# Antibody variants against a PRC-barrel domain containing protein

The target is a PRC-barrel domain containing protein from Arthrobacter: MAQGEITKLQSATVWDSDGKKLGDVNDVHLERETGVPAWITVSLGLLNSRKHYAPLANSRFERDELHLGWTKSEIADSPKTASAAELSPEEESALIDHYRLRDGAE

The starting antibody Fv, numbered sequentially along each chain: VH: EVQLVESGAEVKKPGSSVKVSCKASGYRLTVGAIHWVRQAPGQGLEWMGGILVNFDTAYYAQKFQGRVTITADESTSTAYMELSSLRSEDTAVYYCARNLLLLGPRLDVWGQGTTVTVSS VL: QSALTQPASVSGSLGQSVTISCTGTSSDIGGYGYVSWYQQHPGKAPNLMIYENNRRSGVSNRFSGSKSGNTASLTISGLQAEDEADYYCSSYVGNGTYVFGGGTKLTVL

Computed backbone of the complex, before any changes:
Amino acid sequence: MAQGEITKLQSATVWDSDGKKLGDVNDVHLERETGVPAWITVSLGLLNSRKHYAPLANSRFERDELHLGWTKSEIADSPKTASAAELSPEEESALIDHYRLRDGAE
Amino acid sequence: EVQLVESGAEVKKPGSSVKVSCKASGYRLTVGAIHWVRQAPGQGLEWMGGILVNFDTAYYAQKFQGRVTITADESTSTAYMELSSLRSEDTAVYYCARNLLLLGPRLDVWGQGTTVTVSS
Amino acid sequence: QSALTQPASVSGSLGQSVTISCTGTSSDIGGYGYVSWYQQHPGKAPNLMIYENNRRSGVSNRFSGSKSGNTASLTISGLQAEDEADYYCSSYVGNGTYVFGGGTKLTVL
């Protein structure tokens, strides 16, 4: 994944799977083992006070618009995470389970 | 339930091209990558390249750069590998294999293999 | 670009243990690292057995993986006739790319 594509993601407007605007990408998080972009964060809730992780799996990116594969409510219901810069393995596993990203893997 | 089914065996002349298909079922192609690995008779596994489907980003082994093109069609859940300028040493079984984003770079599901024979 | 080095063959008797080595460099096993092991029976596609030090679901606990520095190892204990197969290691090497070892034929005596 080219660095220029990561930079474009960092400035993208985020839409849910129903076409509702969620705001802008806060952060892009890479899969540690590969360096491939895997999550973004978006601020939701009261006064946009909580970051929520949303997966780039099933997403579509075009013309600075990031269209996620899940609804706003699914993203808002995602497991809470600490305010640390990186996900713990337990946090990432819970997110993977929430979004059902194992797709026939163990 | 998750399966990768490849196209049928091919016999090709030197200098021609082959395009092998890999149809995925039981999961959405856009949640990861499809990789291509070949195996010549009596030889080991050789990684050729792969594609991260939702970003349409292809990667190629240096050995095959310029001769291999890897693509995917999300609407038909099918990935493709095309190898051009075929030589007799390209005779091999060609496998497609799946990697899921976020589960580490392992190849957890493999196609049954497509035999390509290059002979005059 | 670089291949991982495996012994061409190893053998062991029923009930014994064998270890298959997979040696790379700081650019693969010693770098990104993520080492996987595949079993291949004649005429079949490779089958993922081990990823890093984890077994794939359904794989016998007789199979275990380990890694130290630039070398990964697959250990098969309690050898059974069905373990006779070819075994390949692989490593992630960055930029969406992989390398495989040359393969090891395991013979069960």

All structures and outcomes here are computed predictions, untested by experiment.

Variant 1. Heavy-chain Leu52 to Trp in CDR-H2 comes with heavy-chain Pro105 to Val in CDR-H3. The leucine grazes target Met1 and Val36, and the proline rests on target Thr34. The prediction puts the pair about level with the parent, the best design so far, which stays unchanged. The tryptophan settles against target Val36, but the valine leaves Thr34, and light-chain Tyr32 loses target Glu33 and Thr34. Gains and losses may cancel.

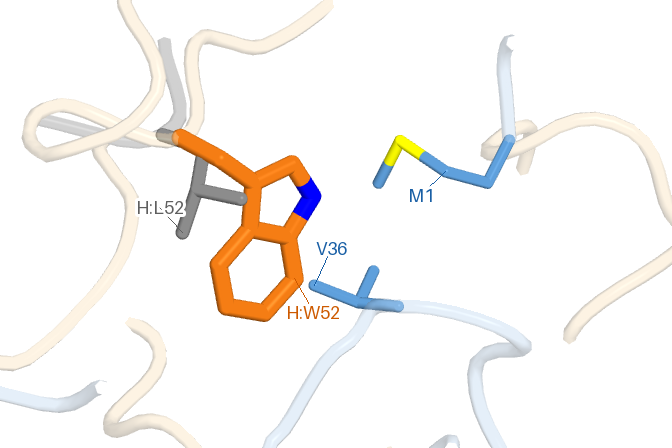
Heavy-chain Leu52 to Trp, with the old side chain gray, the new one orange, and target Met1 and Val36 blue. These views use one predicted model apiece and draw its polar contacts as dashes; the text counts only contacts that most of the models share.

Variant 2. Heavy-chain Asn54 to Gln lengthens a CDR-H2 side chain that hydrogen-bonds to the backbone of target Leu56. It comes out behind in the prediction. The model cannot place this antibody with confidence, so its contacts are unknown, though the extra length may be hard to accommodate.

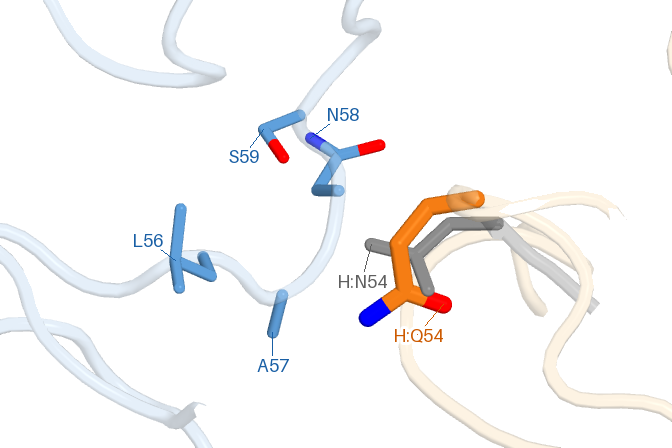
Heavy-chain Asn54 to Gln, beside target Leu56 through Ser59.

Variant 3. Heavy-chain Arg28 to Tyr changes a CDR-H1 residue lying against target Asn58. This variant falls far behind the parent. No reliable complex emerges, but a rigid ring may suit this polar spot less well than a flexible, charged chain.

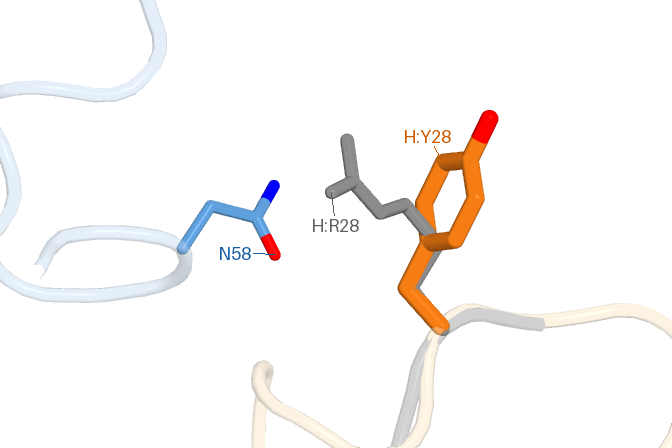
Heavy-chain Arg28 to Tyr, laid onto the parent's pose near target Asn58.

Variant 4. Heavy-chain Asp108 to Tyr replaces a CDR-H3 residue that only brushes target Ala105. The prediction puts it far behind, with the binding arrangement uncertain. So faint a contact does not explain the drop; the aspartate may instead help shape the base of its loop.

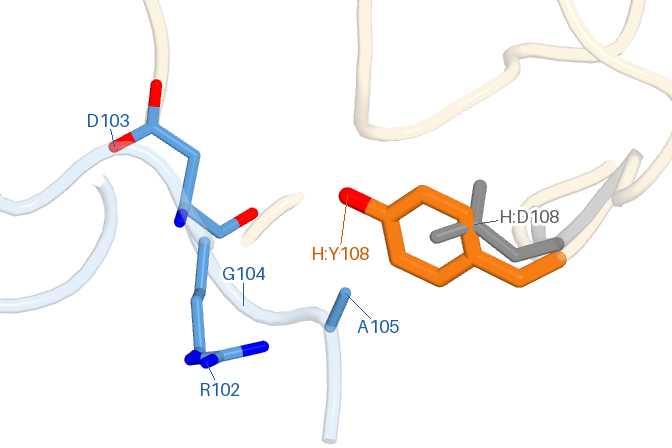
Heavy-chain Asp108 to Tyr, laid onto the parent's pose near target Arg102 through Ala105.

Variant 5. Heavy-chain Asn54 to Val swaps the amide that bonds to the backbone of target Leu56 for a small nonpolar group. It comes out ahead and becomes the parent. The valine lightly touches target Leu56 and Ser59, while light-chain Tyr32 loses target Glu33. These contacts offer no clear cause, but the contrast with glutamine suggests that compactness matters more here than hydrogen bonding.

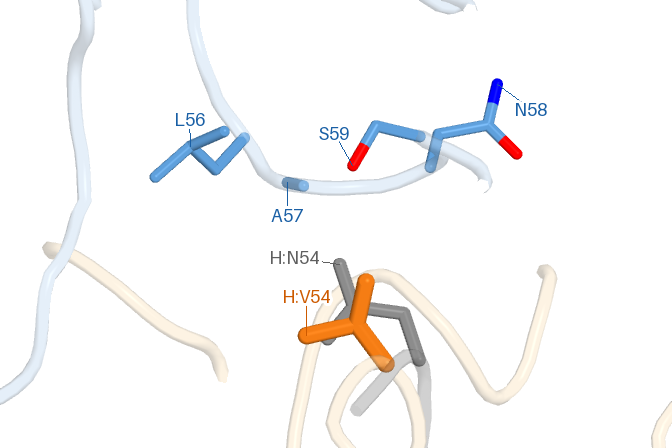
Heavy-chain Asn54 to Val, beside target Leu56 through Ser59.

Variant 6. Light-chain Arg56 to His in CDR-L2 comes with light-chain Gly96 to Met in CDR-L3. The arginine skims target Glu106, and the glycine has no lasting contact. Together the edits come out ahead, and both are carried forward. The histidine stays off the target, while the methionine lies against target Val36. Heavy-chain contacts shift too, with Leu102 gaining target Leu101 but losing its backbone hydrogen bond to target Glu31. Covering the nonpolar valine plausibly helps, although neither edit is tested alone.

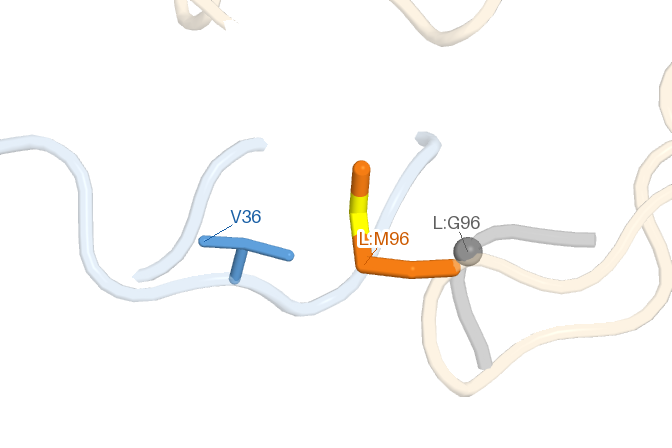
Light-chain Gly96 to Met, beside target Val36.

Variant 7. Heavy-chain Leu101 to Ile moves the branch point of a CDR-H3 side chain nestled against target Val36, Leu56 and Ala57. The result is roughly a tie, so the parent stays. Isoleucine keeps only Val36, and heavy-chain Arg28 and Val31 lose contacts with target Asn58. A hydrophobic residue of similar size seems sufficient.

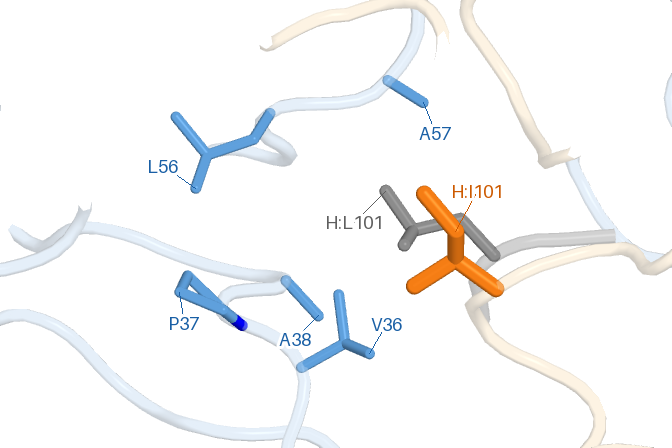
Heavy-chain Leu101 to Ile, among target Val36, Ala38, Leu56 and Ala57.

Variant 8. Light-chain Tyr92 to Thr replaces a CDR-L3 residue that leans on target Thr34 and hydrogen-bonds to its backbone. It lands far behind in the prediction. The new threonine makes no stable contact, and heavy-chain Leu101 loses target Val36, although light-chain Met96 picks up Thr34. Threonine is probably too short to bring its hydroxyl to the target.

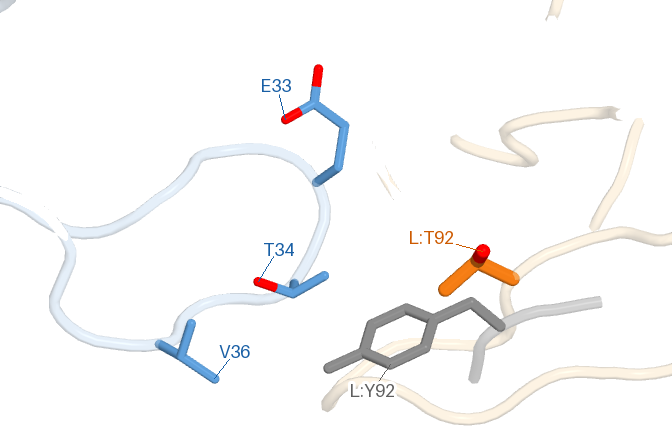
Light-chain Tyr92 to Thr, near target Glu33, Thr34 and Val36.

Variant 9. Heavy-chain Leu101 to Asp puts a carboxylate where leucine meets target Val36, Leu56 and Ala57. The variant comes out far behind. No dependable pose is found, but a likely reason is the cost of burying a charge against a nonpolar patch that accepts both leucine and isoleucine.

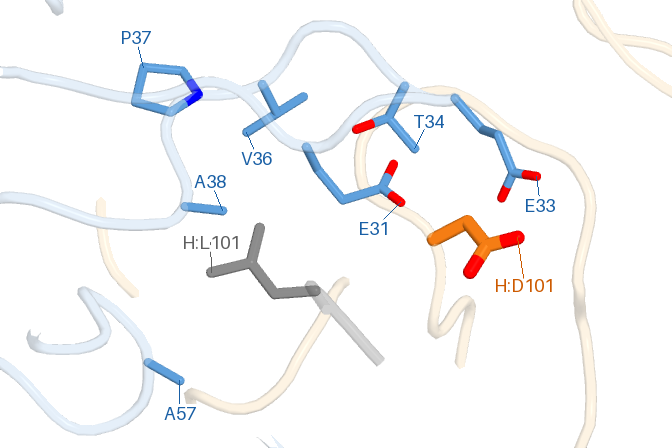
Heavy-chain Leu101 to Asp, laid onto the parent's pose near target Glu31, Val36, Ala38 and Ala57.

Variant 10. Heavy-chain Leu103 to Trp enlarges a CDR-H3 residue touching target Ile96 and Arg102. In the prediction it trails far behind the parent. The model settles on no clear placement, perhaps because the indole needs more room than this site allows.

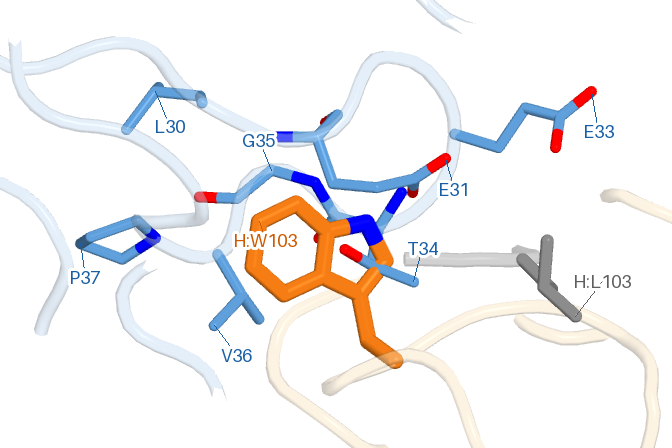
Heavy-chain Leu103 to Trp, laid onto the parent's pose near target Glu31, Glu33, Thr34 and Val36.

Variant 11. Heavy-chain Val31 to Ser alters a CDR-H1 residue sitting against target Ala57 and Asn58. It comes out ahead and is the new parent. The serine hydrogen-bonds to Asn58, while heavy-chain Arg28 gives up its own bond there, and heavy-chain Leu102 regains its backbone bond to target Glu31. A small hydroxyl probably suits the asparagine's amide better than valine's methyl groups do.

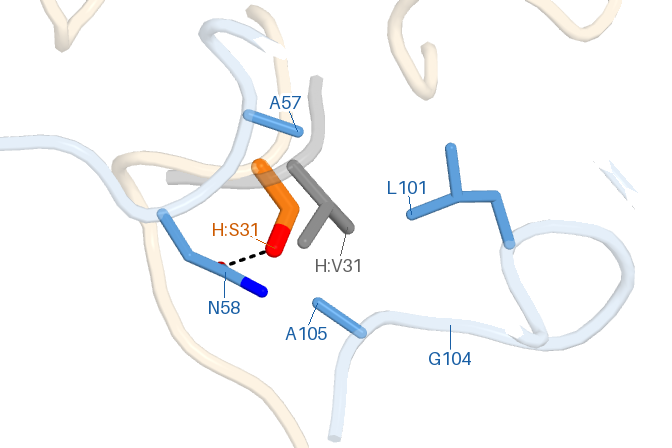
Heavy-chain Val31 to Ser, near target Ala57, Asn58 and Gly104.

Variant 12. Light-chain Tyr92 to Asp exchanges the ring that contacts and hydrogen-bonds to target Thr34 for an acid. The prediction places it behind. Aspartate only grazes target Glu33 and Thr34, and heavy-chain Phe55 and Thr57 lose target Glu5. As with threonine, short reach is a likely cause, and the nearby Glu33 may repel the new charge.

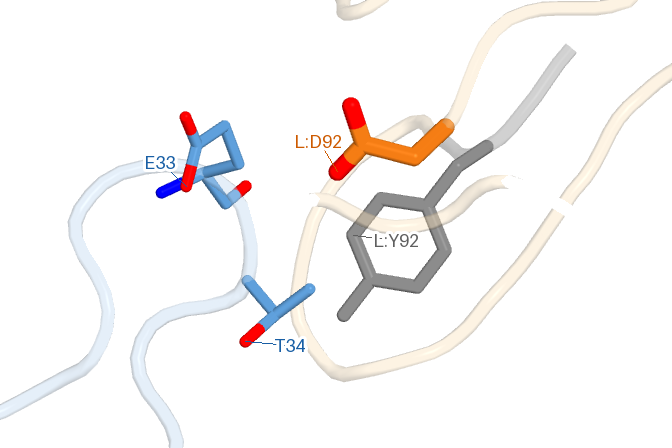
Light-chain Tyr92 to Asp, beside target Glu33 and Thr34.

Variant 13. Heavy-chain Leu100 to Ser changes a CDR-H3 residue resting on target Gly104. This variant comes out behind the parent. The serine holds no steady contact, and despite some new packing elsewhere, heavy-chain Ser31 and Leu102 lose their hydrogen bonds to target Asn58 and Glu31, respectively. Leucine's bulk may help seat both loops.

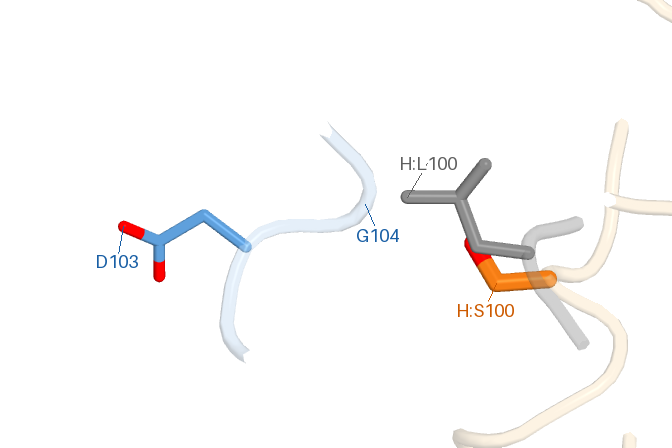
Heavy-chain Leu100 to Ser, beside target Asp103 and Gly104.

Variant 14. Heavy-chain Leu102 to Pro in CDR-H3 comes with light-chain Tyr92 to Asn. The leucine touches target Glu31, Ala38, Trp39 and Ile96 and bonds to Glu31 through its backbone, while the tyrosine holds target Thr34. The pair finishes about even with the parent and is not kept. Proline, lacking a backbone NH, loses that bond but meets target Trp39, Ile96 and Leu101; asparagine has no lasting contact. New hydrogen bonds from heavy-chain Thr30 and Ser31 to target Asn58, and from Ser31 to target Gly104, may compensate, but the edits' separate effects are unknown.

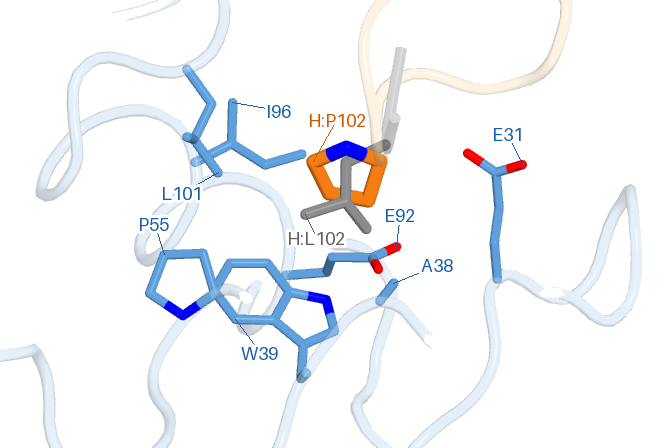
Heavy-chain Leu102 to Pro, among target Glu31, Ala38, Trp39, Ile96 and Leu101.

Variant 15. Heavy-chain Gly104 to Lys adds a side chain where the CDR-H3 backbone hydrogen-bonds to target Glu31. It comes out far behind in the prediction, with no trustworthy pose. Although target Glu31 and Glu33 offer opposite charge, the loop may need glycine's small size or backbone freedom.

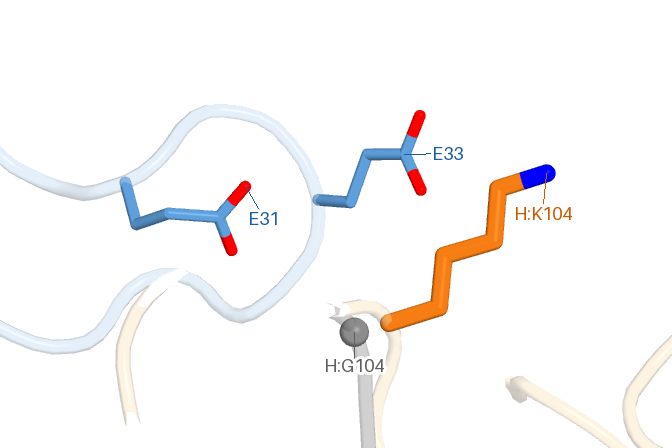
Heavy-chain Gly104 to Lys, beside target Glu31 and Glu33.

The best design is variant 11, which comes out far ahead of the start and has a confidently predicted interface. It carries heavy-chain Val31 to Ser and Asn54 to Val, with light-chain Arg56 to His and Gly96 to Met.

Its sequence: VH: EVQLVESGAEVKKPGSSVKVSCKASGYRLTSGAIHWVRQAPGQGLEWMGGILVVFDTAYYAQKFQGRVTITADESTSTAYMELSSLRSEDTAVYYCARNLLLLGPRLDVWGQGTTVTVSS VL: QSALTQPASVSGSLGQSVTISCTGTSSDIGGYGYVSWYQQHPGKAPNLMIYENNRHSGVSNRFSGSKSGNTASLTISGLQAEDEADYYCSSYVGNMTYVFGGGTKLTVL

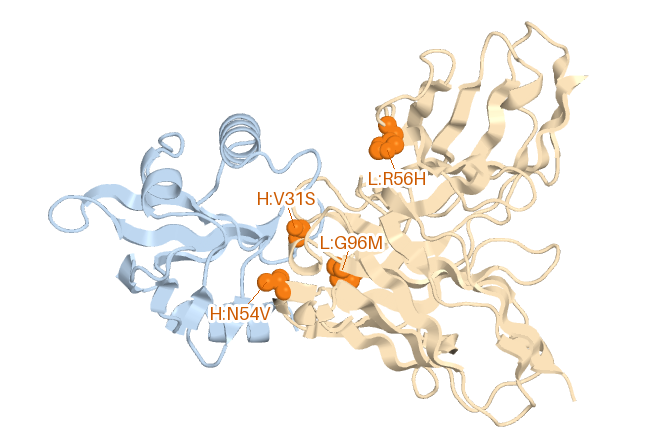
The final complex, with the target pale blue, the antibody pale orange, and side chains that differ from the start as orange spheres.

Against this target, the predictions favor an aliphatic CDR-H3. Heavy-chain Leu101 covers target Val36, Ala38 and Ala57, and heavy-chain Leu102 reaches target Trp39 and Ile96, flanked by leucines at 100 and 103. Heavy-chain Gly104 adds a backbone bond to target Glu31.

Around that core, they favor heavy-chain Arg28, Thr30 and a small polar residue at 31 facing target Asn58, and a compact residue at heavy-chain 54 beside Phe55, whose ring covers target Leu9, Pro37 and Leu56. Light-chain Tyr92 supplies the reach to target Thr34, and light-chain Met96, introduced together with His56, covers target Val36.

The predictions argue against an acid at heavy-chain 101, serine at 100, glutamine at 54, lysine at 104, and large aromatics at 28, 103 or 108. They also disfavor shortening light-chain Tyr92 on its own.